Engineer: The target is a VRR-NUC domain-containing protein, with this sequence: MRTEKDIENYLKKKTKGLCLKFTSPGTIGVPDRIVVMNTGTFFVEVKAPGKKPRPSQVAMHKKIKEAGQHVWVVDSYESVDMALKEMENWV

The starting binder is a nanobody, numbered sequentially along its chain: QVQLQESGGGLVQAGGSLRLSCTTSGFPISWSVISWFRQAPGEEREFVGAIDSILDDIDYADSVKGRFTISRDNAKNTFYLQMNSLKTEDTAVYYCAKVFGLGDVRPPGSVSYWGQGTQVTVSS

Backbone model:
Amino acid sequence: MRTEKDIENYLKKKTKGLCLKFTSPGTIGVPDRIVVMNTGTFFVEVKAPGKKPRPSQVAMHKKIKEAGQHVWVVDSYESVDMALKEMENWV
Amino acid sequence: QVQLQESGGGLVQAGGSLRLSCTTSGFPISWSVISWFRQAPGEEREFVGAIDSILDDIDYADSVKGRFTISRDNAKNTFYLQMNSLKTEDTAVYYCAKVFGLGDVRPPGSVSYWGQGTQVTVSS
């Protein structure tokens, strides 16, 4: 059974660019990763399979969205592949 | 690969009801934000409503609120737009669309993938 770490490692492996750990001391719910590639900079929340974001993470995702930025939630190799494909095609 | 296919369009009299379906493939429905748009001839694509399956959030344009309902069936990879109390102004090609990440559902520029559309015609 795949773990959250397995999904995160797959994201790091498949990213055509930088996949950096994102932390913000004193701020709860920030996404796990910042993906930096030639099309832009994107936020990614990584979860164990089938697990959805916690309420504090949802609130933060909404704030990031309201600031005009983009967040993905990924919990499988398929969702990672789909997220990265969207990022690679961003114009 | 991501695909979206609308169905269920047709001709209906004003005051009637119609249910559109959007069958999807190539992405997990539970990790998606899906918007419905419509376009009348000579007009820009107009936001109708959206469902964020990750956040369990549903949004509607003011012009359809109370008349249209969005739902989903995860087992069938299908989203629905139930349209009630239809008006001639609702006549348009209706599109389902996959939104870029968890982006803003309202602008057409936030769409990553479009369906091919289904015609809805409301006669008086």

Analyst: All structures and binding effects here are computed predictions, not experimental measurements.

Engineer: Does changing the binder's P to N at position 28 make it a poorer binder than the start?

Analyst: No, it is predicted to be equivalent. In CDR1, P28 grazes the target's E78, while N28 grazes D75 instead. Neither contributes much contact, and the start remains the running best.

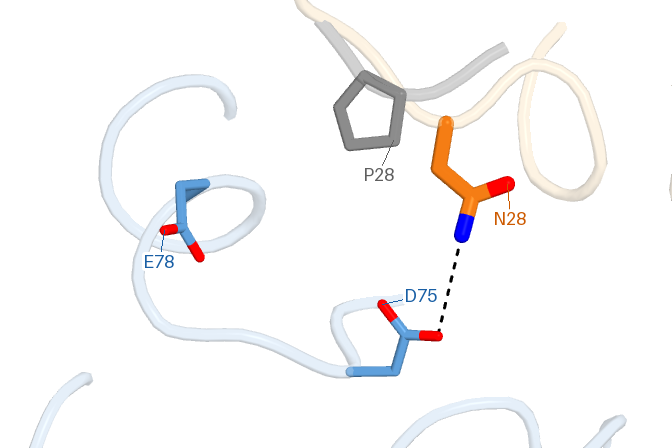
P to N at position 28 near target D75 and E78, with the old side chain gray, the new one orange and target residues blue. The close-ups each come from a single predicted structure, whose polar contacts are dashed; some don't hold up in repeat predictions, and the text doesn't count them.

Engineer: G to R at position 101: good idea or bad idea for binding?

Analyst: Bad idea; predicted binding drops sharply. G101, in CDR3, hydrogen-bonds through its backbone to the target's E86, and the arginine variant has no reliable placement. A backbone lying so close probably leaves little room for a long side chain.

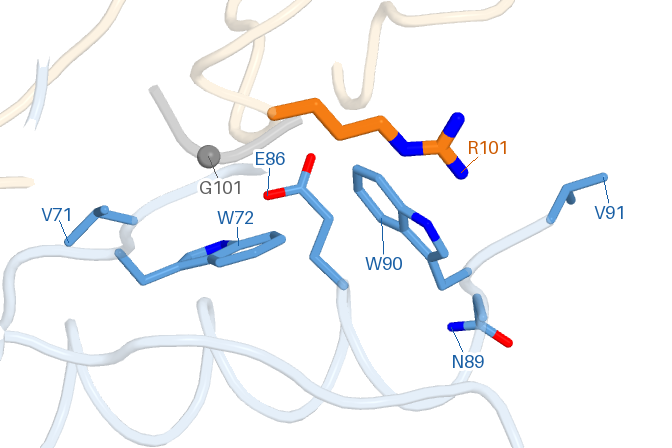
G to R at position 101, with target residues including V71, W72, E86 and W90.

Engineer: Does K to R at position 98 weaken the interaction?

Analyst: Yes, the modelled interaction weakens. K98 in CDR3 rests against the target's M82 and forms a salt bridge with E86. Arginine keeps the charge, but its binding arrangement is uncertain. Its broader tip may fit this spot less well.

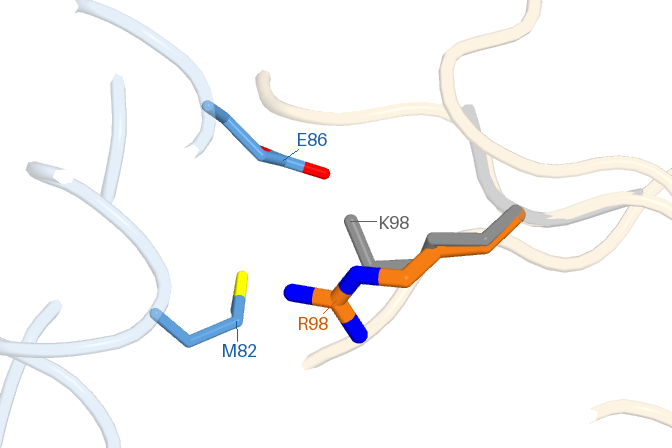
K to R at position 98, laid onto the earlier design's pose beside target M82 and E86.

Engineer: If I to V at position 54 is the only difference from the running best, does binding stay the same?

Analyst: No, it is expected to increase, and V54 is carried forward. In CDR2, I54 sits against the target's P53 and V73, whereas valine only brushes P53 and H61. The binder's W31 gains contact with target P53, and its Y113 with target E86, while its L55 leaves target V58. The smaller side chain may let other loops settle closer.

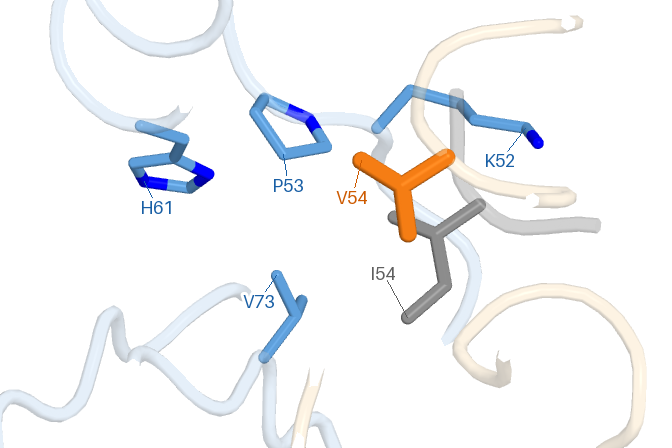
I to V at position 54, with target K52, P53, H61 and V73.

Engineer: Is the candidate with W to Y at position 31 a poorer binder than the running best?

Analyst: No, it is computed to be equivalent, so W31 stays. This CDR1 tryptophan covers the target's K51, K52, P53, V73 and D75, and hydrogen-bonds to D75. Tyrosine keeps the packing against V73 and D75 and bonds to the K51 backbone, which may offset its smaller footprint.

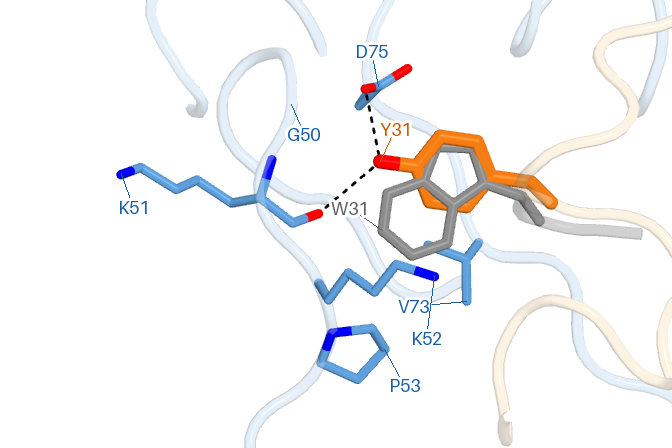
W to Y at position 31, with target residues including K51, P53, V73 and D75.

Engineer: Is S to D at position 112 a good or bad idea?

Analyst: A bad one; predicted affinity falls steeply. S112 in CDR3 nestles against the target's E86 and hydrogen-bonds to it. No dependable complex emerges with aspartate, plausibly because the two negative charges repel.

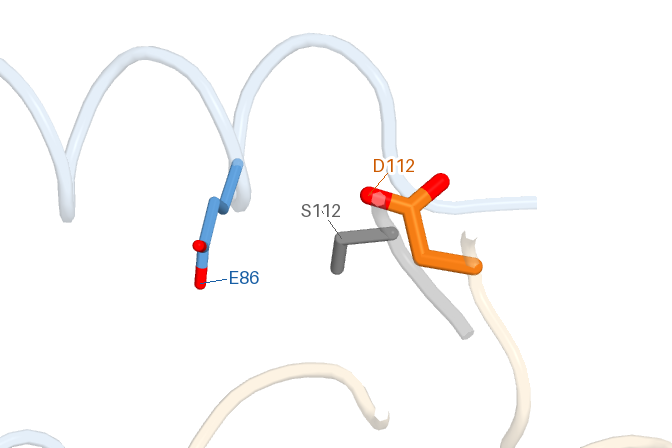
S to D at position 112, beside target E86.

Engineer: Does I in place of G at position 101 loosen the interaction?

Analyst: Yes, greatly, in the prediction. In the running best, G101 skims the target's V71, W72 and E86. Isoleucine leaves the binder without a convincing fit despite the hydrophobic neighbours, which suggests a lack of space.

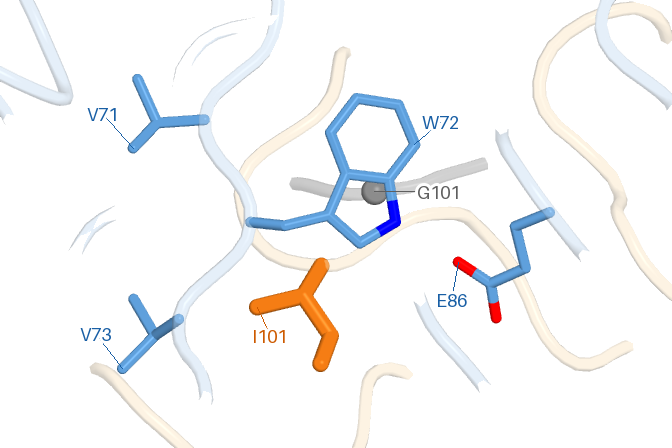
G to I at position 101, with target V71, W72, V73 and E86.

Engineer: With only S to R at position 53 changed, would binding remain the same?

Analyst: Yes, it is expected to stay about level, and S53 is retained. This CDR2 serine just reaches the target's K52, and arginine finds no lasting partner. Elsewhere, binder V2 and P28 gain target M82 and E78 respectively, and binder Y113 moves from target E86 to M82, with no apparent net benefit.

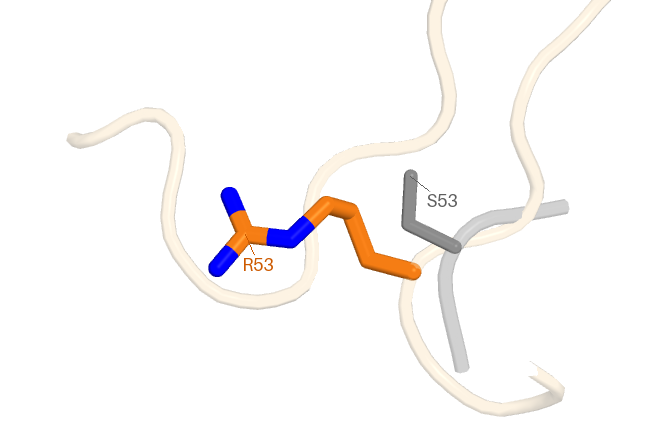
S to R at position 53, with no target residue near enough to draw.

Engineer: Does G to F at position 101 give a poorer binder?

Analyst: Yes, a far poorer one by prediction. Glycine's light contacts with the target's V71, W72 and E86 give way to an unresolved binding mode. A rigid ring is probably too bulky here.

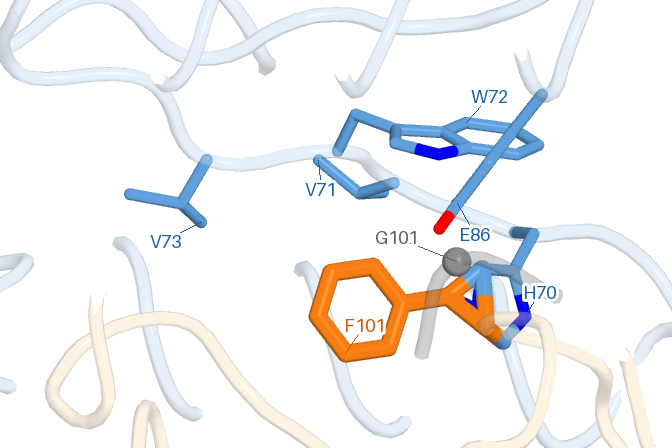
G to F at position 101, with target H70, V71, W72, V73 and E86.

Engineer: Y to V at position 113: good or bad for binding?

Analyst: Bad; computed binding drops. Y113 in CDR3 leans on the target's E86, while valine, perhaps too short, holds no stable contact. Binder S112 also loses its packing against E86. Binder L55 regains target V58, and binder D56 forms a salt bridge with target K52, but these apparently do not compensate.

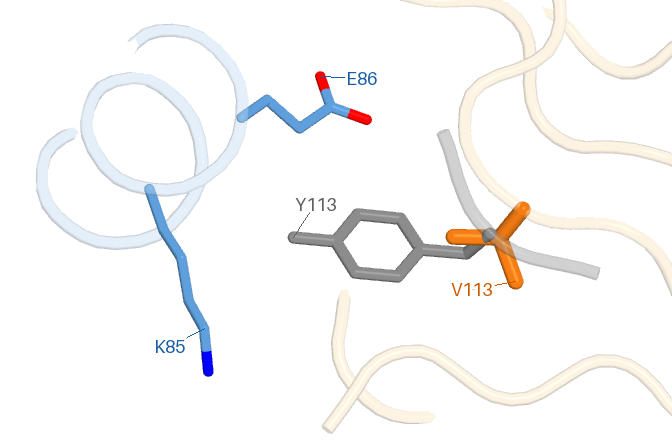
Y to V at position 113, beside target K85 and E86.

Engineer: Does F to L at position 100 weaken the interaction?

Analyst: Yes, the predicted loss is large. F100 in CDR3 fills a mostly hydrophobic pocket between the target's strand residues F42, H70 and W72, helix residues E86 and M87, and loop residue W90. The leucine candidate cannot be placed with confidence, suggesting that hydrophobicity alone cannot replace a flat ring among aromatic neighbours.

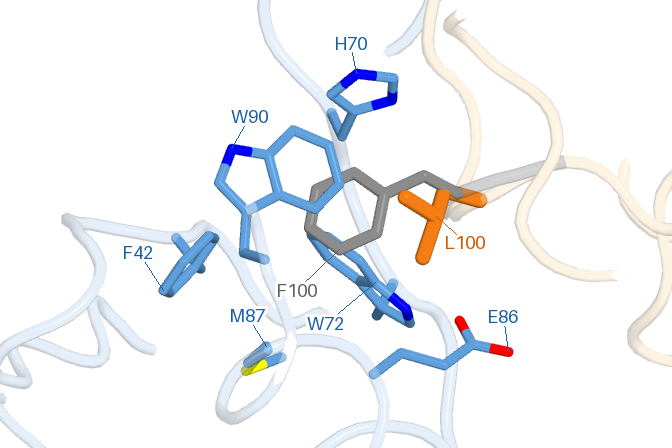
F to L at position 100, among target F42, H70, W72, E86, M87 and W90.

Engineer: If G to K at position 103 were the only mutation, would binding hold steady?

Analyst: No, it is predicted to decrease. The backbone of G103, in CDR3, hydrogen-bonds to the target's K65, which the new lysine merely brushes. The binder shifts, and its F100 loses target F42, H70 and W72, although its V2 and Y113 gain target M82 and its V54 gains target H61. Added bulk or repulsion between the lysines may displace the loop.

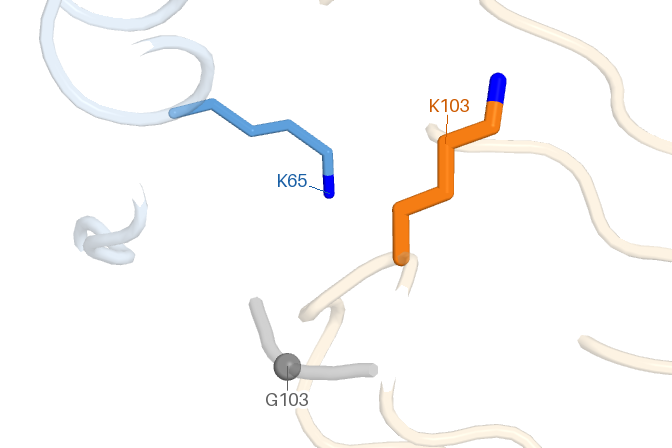
G to K at position 103 beside target K65, with the old binder laid onto the new pose.

Engineer: Is the candidate with G to N at position 103 poorer than the running best?

Analyst: Yes, its modelled binding is much poorer. No trustworthy arrangement replaces the one in which glycine bonds to the target's K65. Asparagine is neutral, so charge cannot explain both results here; the loop probably needs glycine's small size or backbone freedom.

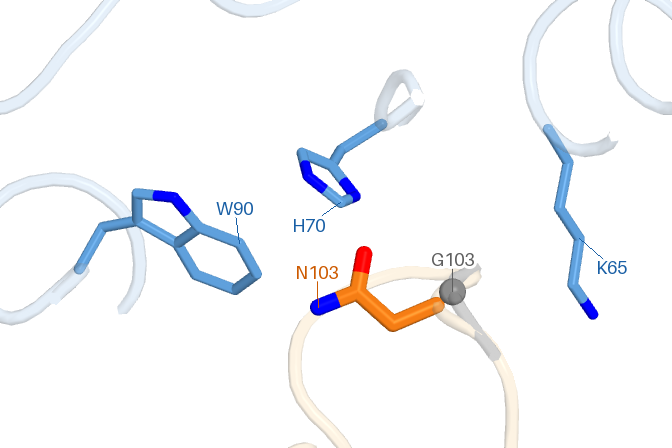
G to N at position 103, with target K65, H70 and W90.

Engineer: What about Y to Q at position 113, good idea or bad?

Analyst: Bad; expected affinity falls. Glutamine keeps no regular contact where tyrosine lies against the target's E86. Binder V54 and L55 pick up target P53 and V58 respectively, but binder W31 loses target K51 and P53. Together with valine, this suggests that tyrosine's broad ring is useful.

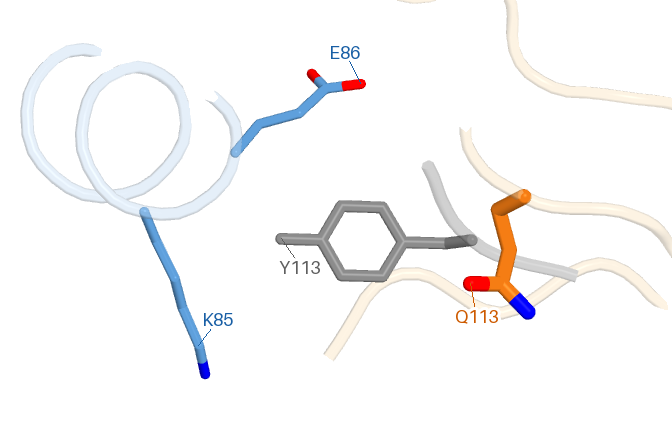
Y to Q at position 113, beside target K85 and E86.

Engineer: Does F to I at position 100 weaken the binder's hold?

Analyst: Yes, it is predicted to. Phenylalanine's seat among the target's F42, H70, W72 and their neighbours has no reliable counterpart with isoleucine, again pointing to the ring. The contacts do not explain why the loss is milder than with leucine.

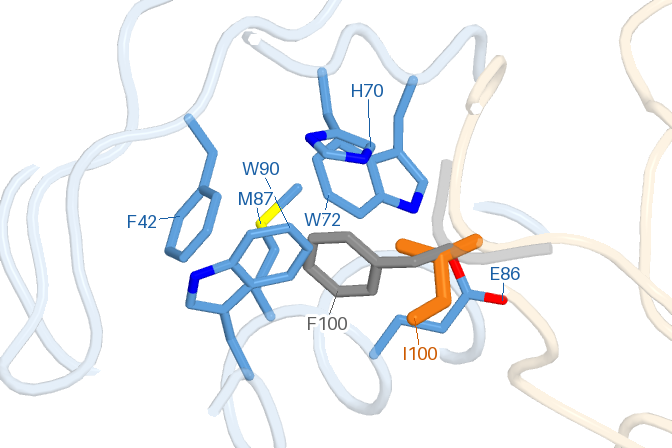
F to I at position 100, among target F42, H70, W72, E86, M87 and W90.

Engineer: Would binding stay the same with just G to E at position 101?

Analyst: No, computed binding falls a long way. Glycine fits beside the target's V71, W72 and E86, whereas glutamate leaves the complex ill-defined. Repulsion from E86 may contribute, but positive, aliphatic and aromatic replacements also fare badly, so crowding is the likelier common cause.

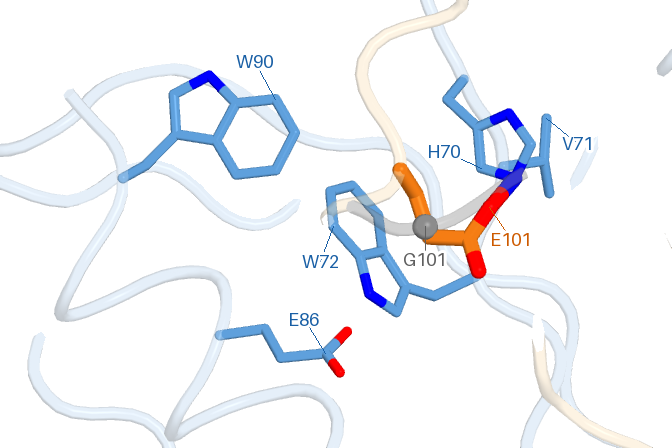
G to E at position 101, with target H70, V71, W72, E86 and W90.

Engineer: Does W to F at position 31 make a poorer binder than the running best?

Analyst: No, it is predicted to bind better, and F31 is carried forward alongside V54. Phenylalanine still lies against the target's V73 and D75, but gives up K51, K52, P53 and the hydrogen bond to D75. A compact ring without tyrosine's hydroxyl may suit this patch, though the contacts alone do not account for the gain.

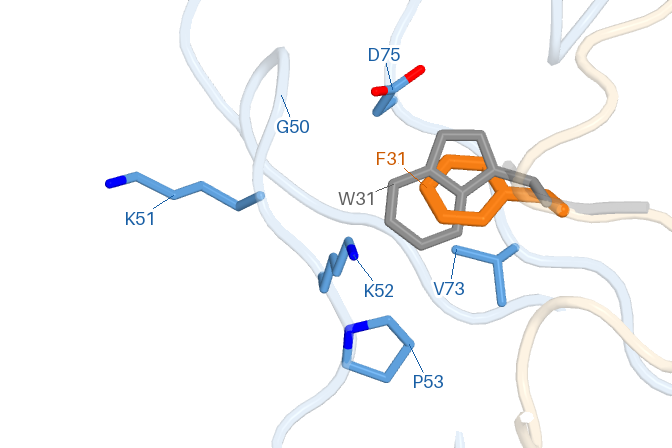
W to F at position 31, with target residues including K51, P53, V73 and D75.

Engineer: V to P at position 105: good idea or bad idea for binding?

Analyst: Good idea; predicted affinity rises greatly, and P105 is kept. Both residues only graze the target's K65, so direct contact offers no explanation. Proline restricts the backbone and may hold CDR3 in a shape suited to binding.

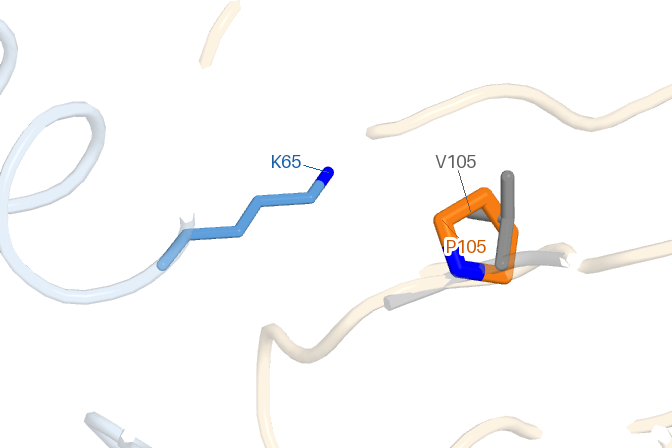
V to P at position 105, beside target K65.

Engineer: Which candidate ranks best overall?

Analyst: The one combining I to V at position 54, W to F at position 31 and V to P at position 105. It is predicted to bind far better than the start, with a confidently modelled interface.

Its sequence is: QVQLQESGGGLVQAGGSLRLSCTTSGFPISFSVISWFRQAPGEEREFVGAIDSVLDDIDYADSVKGRFTISRDNAKNTFYLQMNSLKTEDTAVYYCAKVFGLGDPRPPGSVSYWGQGTQVTVSS

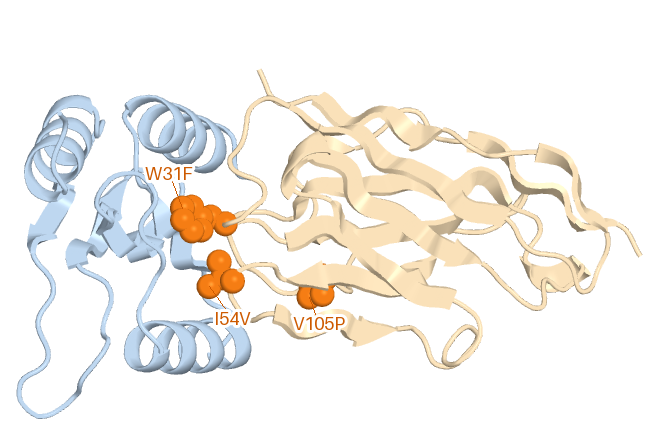
The whole final complex, with the target pale blue, the binder pale orange and side chains that differ from the start as orange spheres.

Engineer: What does this target want from a binder?

Analyst: The predictions favor an interface centred on CDR3, with the aromatic F100 in the pocket lined by the target's F42, H70, W72, M87 and W90. The target's E86 is surrounded by binder residues: K98 supplies a salt bridge, S112 and the G101 backbone supply hydrogen bonds, and Y113 adds a ring to rest against. Glycine is preferred at binder positions 101 and 103, proline at 105, valine over isoleucine at 54, and phenylalanine over the larger aromatics at 31.

In the final model, binder L102 also pairs backbones with the target's strand at V71, binder D52 forms a salt bridge with target K65, and binder F27 lies against target M82, though no candidate tests their importance.

The predictions argue against adding side chains at binder positions 101 or 103, replacing the rings at 100 or 113, exchanging lysine for arginine at 98, or putting a negative charge at 112, next to the target's E86.